# Side-chain replacements in a minibinder against a bacterial 2-amino-thiazoline-4-carboxylic acid hydrolase

Target hydrolase: MKDHKVESNKIADDLEPVSMYQMFARMFVALAKEVVDEFGEKGEEAIKRGVWKFGEERGKDIARRAHARGQKNDSDNYLVSYDMDRSDEFESVDSYGDGYVEQLFTRCVFASEFQKLGMEKYGMLYCEMIDPSIAYGFNPKLKCIHQKHFFTDNVCTFCFKMEEGE

Starting minibinder: DRVPKIVANVKDLERAFELLRLALRRAGYSDETIEIAVRRVRESSDDVTIVPGDRIVFDLKFLRYLR

Predicted structure:
């Protein structure tokens, strides 16, 4: 009898432990799918409302961080006061102008995980609401314009722009 | 006329230069100007600041005069 040792210390990629960001993305779309499949458009509306409220509260926390540093809650101070630590699972570059900041993401673990699962439809409910809601919570005058998305353009781009007073 | 300030949110400096190229291309700078800018920031520590939290800040005031 021959025992063939085909041992690998590596488990298949889809069997390795996942990061907390990957777990977040998986949980979001798992719940969103059940809600949307059962309740349709009303389910989508409820999910979007939940994401908005979540993002708005995060934005308020970011504003508190900016103010604790003696900074205004404007476009210059938004991303530097952000409530998430840098992670290699995201990759981005910010370009500052007069009253705005342009942000380009070249890597986003949420988008990658939604695509890997084939659940972009449900992931979009998060993506379309979260960044505008956080910006609004930071300052109601900070408008988020989501220009490009990973699902269609292989990058995400945003412009966070201060509204002109009227 | 604008003086761009660009912040790359990565640990690796070489990757930060690639992100800088992407940001400048998106801002409409020519490939020639981008190459000059990247070379300058490679050669001068005065135009690059590494900030806690693995962020790399590029001060590109010189672009005002290169167009």
């Amino acid at each position: 009898m021959k025992d063939h040792k085909v041992e690998s210390n590596k488990i298949a990629d889809d069997l390795e432990p996942v990061s907390m960001y990957q777990m977040f993305a998986r949980m979001f779309v798992a719940l969103a799918k059940e809600v949307v499949d059962e309740f349709g458009e009303k389910g989508e509306e409820a999910i979007k409302r939940g994401v908005w409220k979540f993002g708005e509260e995060r934005g308020k926390d970011i504003a508190r961080r900016a103010h604790a540093r003696g900074q205004k809650n404007d476009s210059d101070n938004y991303l530097v006061s952000y409530d998430m630590d840098r992670s290699d699972e995201f990759e981005s570059v910010d370009s500052y102008g007069d009253g705005y900041v342009e942000q380009l993401f070249t890597r986003c673990v949420f988008a990658s995980e939604f695509q890997k699962l084939g659940m972009e439809k449900y992931g979009m409910l998060y993506c379309e609401m979260i960044d505008p809601s956080i910006a609004y919570g930071f300052n109601p005058k900070l408008k988020c314009i989501h220009q490009k998305h990973f699902f269609t353009d292989n990058v995400c781009t945003f412009c966070f722009k201060m509204e002109e007073g009227e | 006329d604008r003086v761009p300030k660009i912040v790359a949110n990565v640990k690796d400096l070489e990757r930060a230069f690639e992100l800088l190229r992407l940001a400048l291309r998106r801002a409409g700078y020519s490939d020639e100007t981008i190459e000059i800018a990247v070379r300058r920031v490679r050669e001068s520590s005065d135009d690059v600041t590494i900030v806690p939290g693995d962020r790399i800040v590029f001060d590109l005031k010189f672009l005002r005069y290169l167009r």

All structures and outcomes described here came from computational prediction, and none was measured.

## 1. Position 4

The replacement p.Pro4Phe was predicted to stabilize the complex. In the binder's first strand, Pro4 had only grazed target Tyr96, whereas Phe4 formed a backbone hydrogen bond with it and lay against both Tyr96 and Gly97. Proline has no amide hydrogen and restricts the backbone, so the gain probably combined better strand pairing with a broad aromatic surface. Binder Val3 also reached target Ser95, while binder Arg26 traded its salt bridge to target Glu102 for contact with Leu104. This design became the baseline.

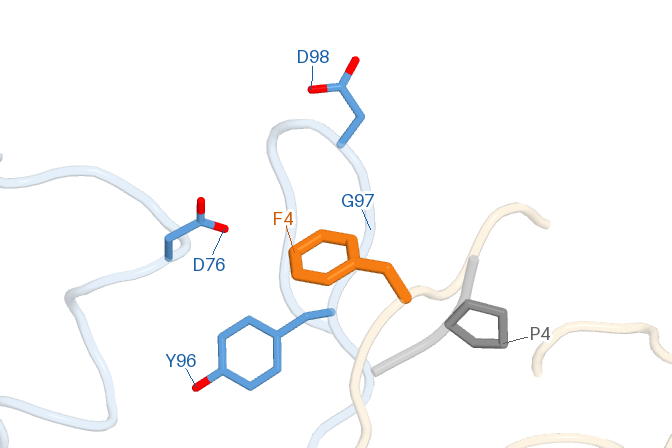
The p.Pro4Phe site with target Asp76, Tyr96, Gly97 and Asp98, showing the old side chain in gray, the new one in orange and target residues in blue. Only one of the repeated predictions is pictured each time, with dashes for its possible hydrogen bonds; a bond that most other predictions lack is treated as absent in the text.

## 2. Position 54

With p.Asp54Ala, the design was inferior to the baseline by the score. From a binder loop, Asp54 had held target Arg86 through a salt bridge, a backbone hydrogen bond and close packing. Ala54 made no lasting contact, and binder Lys11 also parted from Arg86. The carboxylate seemed to be what secured this arginine, and it was retained.

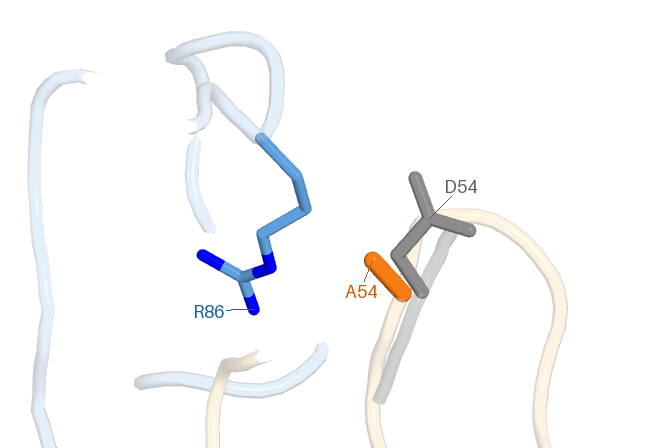
The p.Asp54Ala replacement beside target Arg86.

## 3. Positions 6 and 11

Together, p.Ile6Leu and p.Lys11Arg were predicted to destabilize the complex and were not kept. Strand residue 6 shifted its contact from target Ser95 to Val93. In the following binder loop, Arg11 stayed beside the similarly charged target Arg86 but lacked the salt bridge that Lys11 had made to target Asp88. Either change could have been responsible.

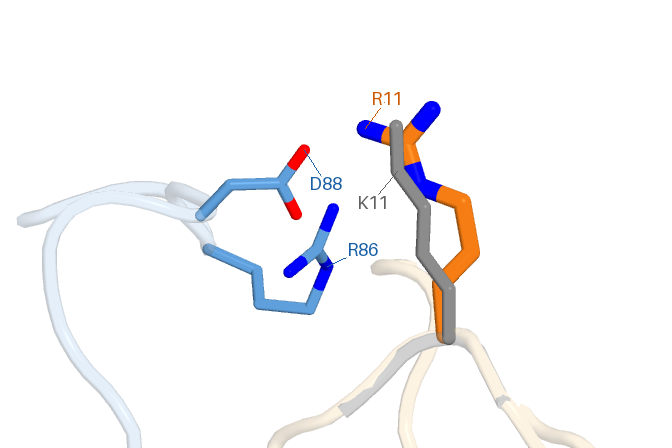
The p.Lys11Arg replacement with target Arg86 and Asp88.

## 4. Positions 4 and 15

This round combined p.Phe4Leu with p.Arg15Met, and the score placed the result below the baseline. Leu4 preserved the backbone bond to target Tyr96 but not the ring's packing against Tyr96 and Gly97. In the binder's first helix, neutral Met15 could not reproduce the salt bridge from Arg15 to target Glu91 and scarcely reached it. Both losses were plausible causes, and neither replacement was adopted.

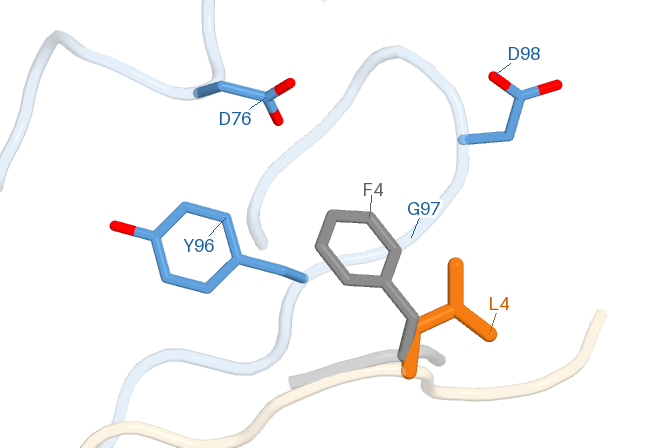
The p.Phe4Leu replacement among target Asp76, Tyr96, Gly97 and Asp98.

## 5. Positions 10 and 15

The pair p.Val10Thr and p.Arg15Ile proved inferior by the score. Binder Val10, in a loop, and Arg15 had both rested against target Glu91. The more polar Thr10 had no persistent partner, and Ile15 only brushed the glutamate, without a salt bridge. Loosening the hold on Glu91 was the likely cost, although it could not be divided between the replacements. The baseline stood.

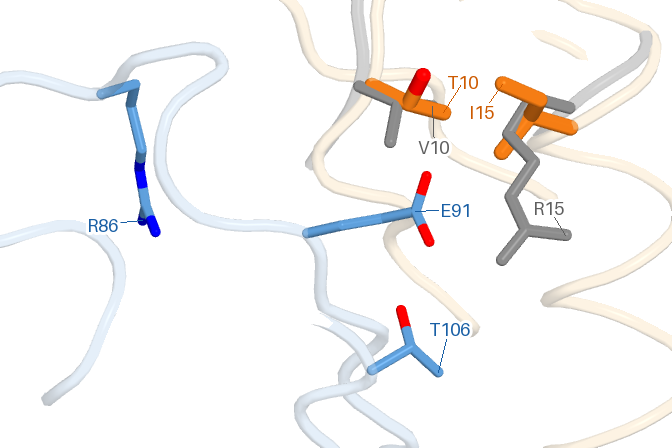
The p.Val10Thr and p.Arg15Ile replacements with target Arg86, Glu91 and Thr106.

## 6. Positions 22 and 53

Introducing p.Leu22Glu and p.Gly53Ser gave a predicted destabilization, and both were discarded. Binder Leu22 had made a hydrophobic contact from the first helix to target Leu104, which Glu22 largely gave up. Loop residue 53 remained marginal to target Arg86 as either glycine or serine. The contacts pointed toward a carboxylate being ill suited to a leucine neighbour, but a backbone cost of losing glycine could not be excluded.

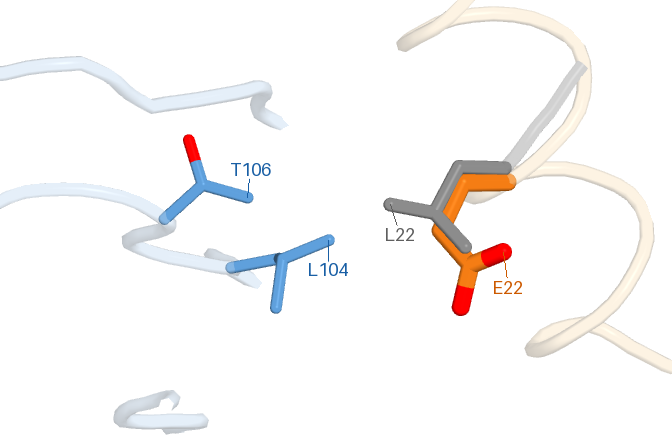
The p.Leu22Glu replacement with target Leu104 and Thr106.

## 7. Position 2

The replacement p.Arg2Pro left the score essentially unchanged. Near the binder's N-terminus, Arg2 had only skimmed target Tyr96, Gly97, Asp98 and Tyr100, and Pro2 was similarly peripheral. Binder Arg26 regained its salt bridge to target Glu102 and a hydrogen bond to Gln147, without evident benefit. The side chain at position 2 appeared to contribute little, and the baseline kept its arginine.

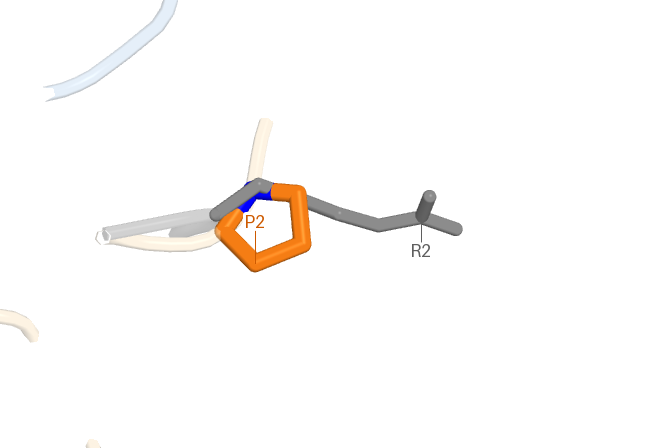
The p.Arg2Pro replacement, with no target residue near enough to be drawn.

## 8. Position 10

On its own, p.Val10Ala was inferior by the score. Ala10 lost valine's contact with target Glu91 and instead made a backbone hydrogen bond to target Arg86. Neighbouring binder Asn9 exchanged its hydrogen bonds to target Ser92 and Asp94 for bonds to Arg86 and the Phe90 backbone. Valine's nonpolar bulk probably held this loop in place, consistent with the contact that threonine also lost in round 5. Val10 was retained.

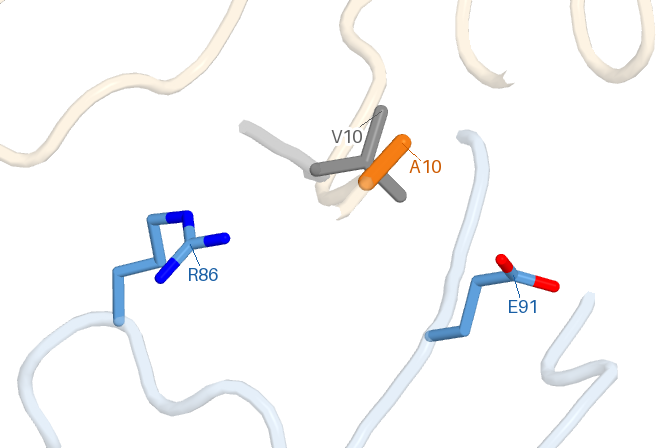
The p.Val10Ala replacement with target Arg86 and Glu91.

## 9. Position 6

The complex carrying p.Ile6His was predicted to be less stable than the baseline. His6 kept the contact with target Ser95 and added a hydrogen bond to it, but binder Phe4 lost its backbone bond to target Tyr96 and its packing against Tyr96 and Gly97. New contacts from the binder's first helix evidently did not compensate. Isoleucine, which favors strand geometry, may have supported the pairing further along the chain, and it stayed.

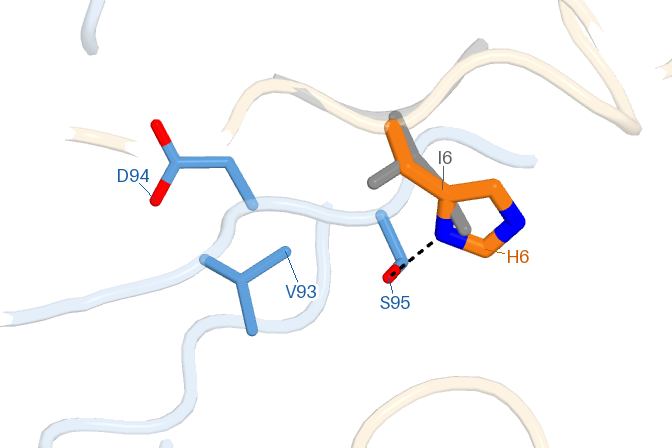
The p.Ile6His replacement alongside target Val93, Asp94 and Ser95.

## 10. Positions 2 and 15

Combining p.Arg2Asp with p.Arg15Glu produced a design far inferior by the score, which was set aside. Asp2 remained at the fringe of the interface. Glu15, however, placed a negative charge beside target Glu91, where Arg15 had formed a salt bridge. Turning attraction into repulsion would explain a larger penalty than accompanied methionine or isoleucine here. Some contribution from Asp2, which lay near target Asp98, remained possible.

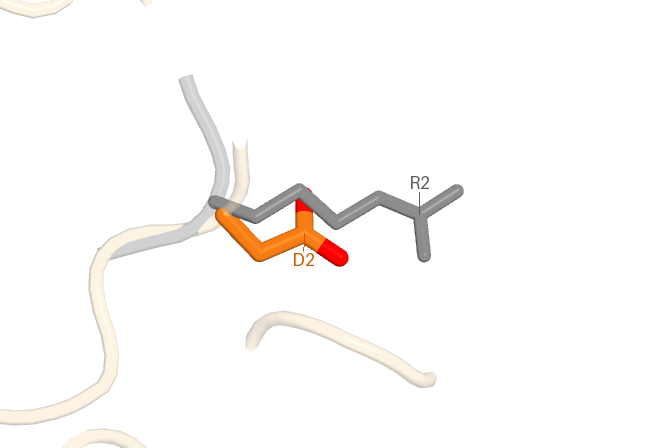
The p.Arg2Asp replacement, with no target residue within drawing range.

## 11. Positions 26 and 27

The first-helix replacements p.Arg26Asn and p.Ala27Leu were superior to the baseline by the score. Binder Arg26 had touched target Leu104 while sitting near the positive charge of target Lys148; the shorter, neutral Asn26 made only glancing contact with them. Leu27 reached target Glu102, whereas Ala27 had lacked a regular partner. Binder Val3 also gained contact with target Tyr96, although binder Leu22 left Leu104. Relief of repulsion, added packing or both could account for the gain. The pair was carried forward in the new baseline.

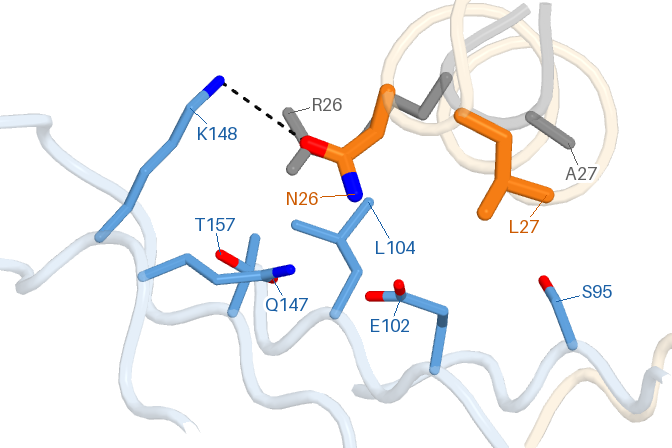
The p.Arg26Asn and p.Ala27Leu replacements with target Ser95, Glu102, Leu104, Gln147, Lys148 and Thr157.

## 12. Position 3

Making p.Val3Ala was predicted to destabilize the complex. Just ahead of the binder's first strand, Val3 had nestled against target Ser95, Tyr96 and Tyr100. Ala3 reached only Ser95, and binder Phe4 lost its packing against Tyr96 as well. A methyl group was apparently too small for this site, so valine remained.

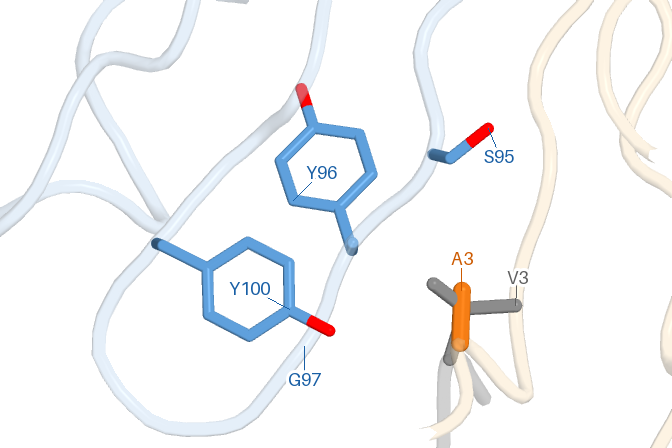
The p.Val3Ala replacement with target Ser95, Tyr96, Gly97 and Tyr100.

## 13. Position 4

The replacement p.Phe4Pro, which restored the starting residue, was strongly destabilizing in the prediction. Pro4 lost the backbone bond to target Tyr96 and the packing against Tyr96 and Gly97, and binder Val3 came away from target Ser95 and Tyr96. This mirrored round 1 and suggested that Phe4 also positioned its neighbour. The phenylalanine was kept.

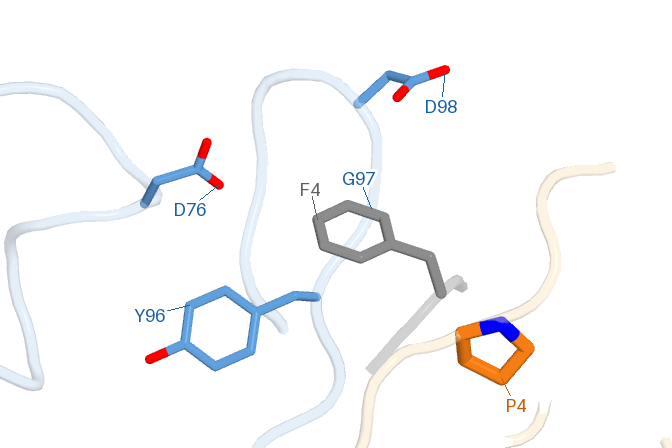
The p.Phe4Pro replacement with target Asp76, Tyr96, Gly97 and Asp98.

## 14. Positions 8 and 9

With p.Ala8Phe and p.Asn9Ser, the design fell far below the baseline by the score. Phe8, in the first strand, gained contact with target Val93. In the adjoining loop, Ser9 retained backbone pairing with target Ser92 but lost asparagine's other hydrogen bonds to Ser92 and Asp94 and its contact with Arg86. The salt bridge from binder Asp54 to Arg86 also disappeared. Serine may have been too short for this polar network, or the new ring may have displaced the loop. Neither replacement was retained.

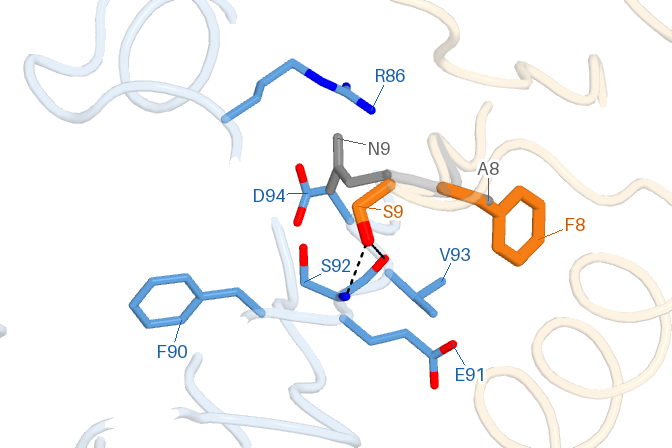
The p.Ala8Phe and p.Asn9Ser replacements along target Arg86 and Phe90 to Asp94.

## 15. Positions 3 and 23

For p.Val3Met with p.Ala23Ile, the prediction was a large destabilization. Met3 touched target Gly97 instead of Ser95, Tyr96 and Tyr100. In the first helix, Ile23 extended alanine's contact with target Val93 to Asp94 and Ser95, yet binder Phe4 lost its packing against target Tyr96 and Gly97. Either larger side chain might have pushed the binder out of its close fit, and the baseline was unchanged.

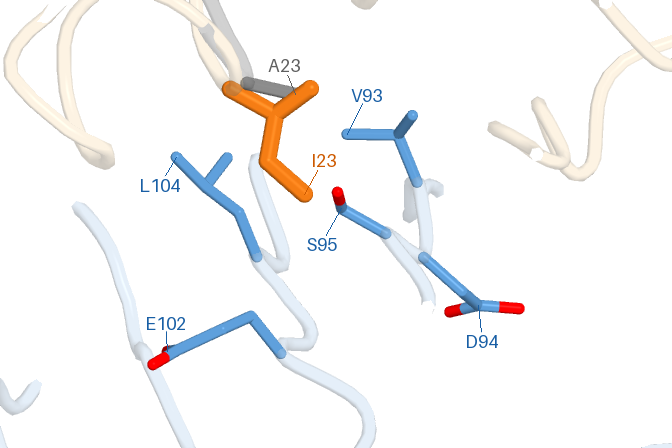
The p.Ala23Ile replacement facing target Val93, Asp94, Ser95, Glu102 and Leu104.

## 16. Positions 6 and 23

The combination of p.Ile6Val and p.Ala23Leu was markedly inferior by the score and was dropped. Val6 kept the contact with target Ser95, while Leu23 spread across target Val93, Asp94 and Ser95. Binder Val3 lost its contact with target Tyr96. These modest changes did not explain the size of the penalty. Its recurrence with a second bulky residue at position 23 suggested crowding between the binder helix and target strand, though neither enlargement was tested alone.

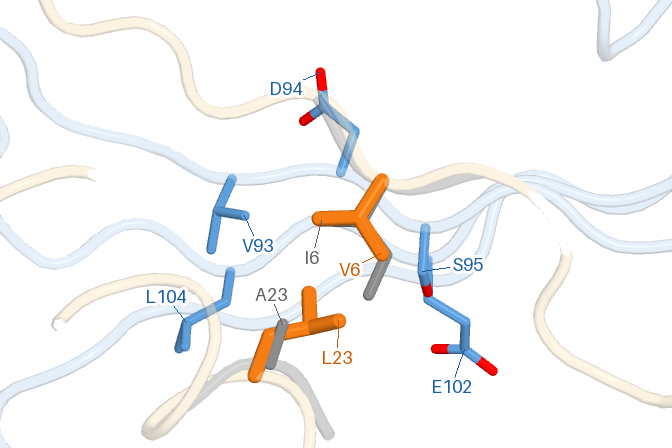
The p.Ala23Leu and p.Ile6Val replacements with target Val93, Asp94, Ser95, Glu102 and Leu104.

## 17. Position 3

The replacement p.Val3Phe was predicted to destabilize the complex and was not adopted. Phe3 found no consistent contact in place of valine's with target Ser95, Tyr96 and Tyr100. Binder Phe4 also lost its backbone bond to Tyr96 and its packing against Tyr96 and Gly97. Taken with alanine and methionine, this implied a site that suited valine's compact, branched shape.

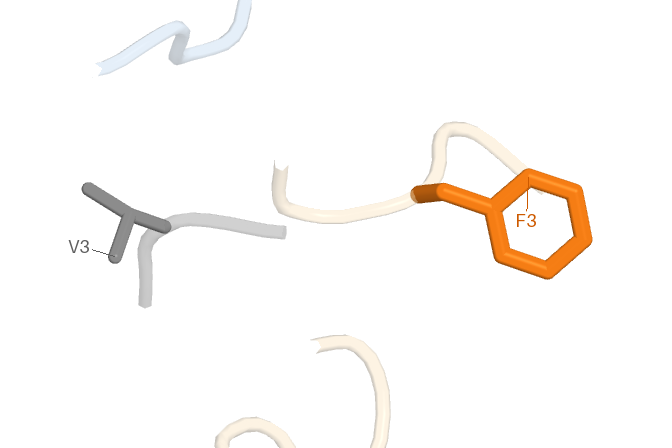
The p.Val3Phe replacement, with the old binder overlaid on the new pose and no target residue close enough to be drawn.

## The resulting design and the target's preferences

The best design was the baseline from round 11, carrying p.Pro4Phe, p.Arg26Asn and p.Ala27Leu. It was far superior to the starting binder by the score, and its interface was predicted with confidence.

Final minibinder: DRVFKIVANVKDLERAFELLRLALRNLGYSDETIEIAVRRVRESSDDVTIVPGDRIVFDLKFLRYLR

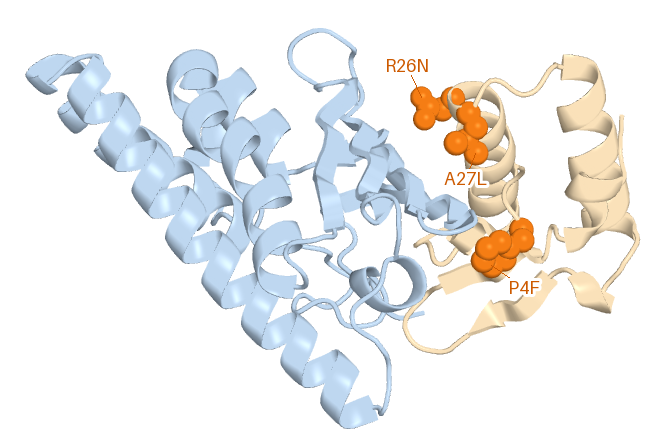
The whole final complex, with the target in pale blue, the binder in pale orange and side chains that differ from the start as orange spheres.

The predictions favored a binder that paired with the target's strand, using the backbones of binder Phe4, Lys5, Val7 and Asn9 to meet target Tyr96, Asp94 and Ser92. Along this stretch they preferred a compact valine at binder position 3, an aromatic ring at 4, isoleucine at 6 and valine at 10. Proline at 4, histidine at 6 and alanine at 10 were disfavored, as were alanine and phenylalanine at 3.

Among polar contacts, the predictions favored an acidic residue at binder position 54 for target Arg86. Paired replacements also supported a positive charge at 15 for target Glu91 and an asparagine at 9 for target Ser92 and Asp94. On the binder helix, where Leu19 covered target Glu91 and Val93, the evidence likewise came from pairs. It favored a small residue at 23 opposite target Val93, and a neutral residue at 26 together with leucine at 27 against target Glu102. The predictions argued against an acid at 15, against bulk at 23 and, more tentatively, against an acid at 22. Added local contacts generally brought no predicted benefit when they came at the expense of the fit along the target's strand.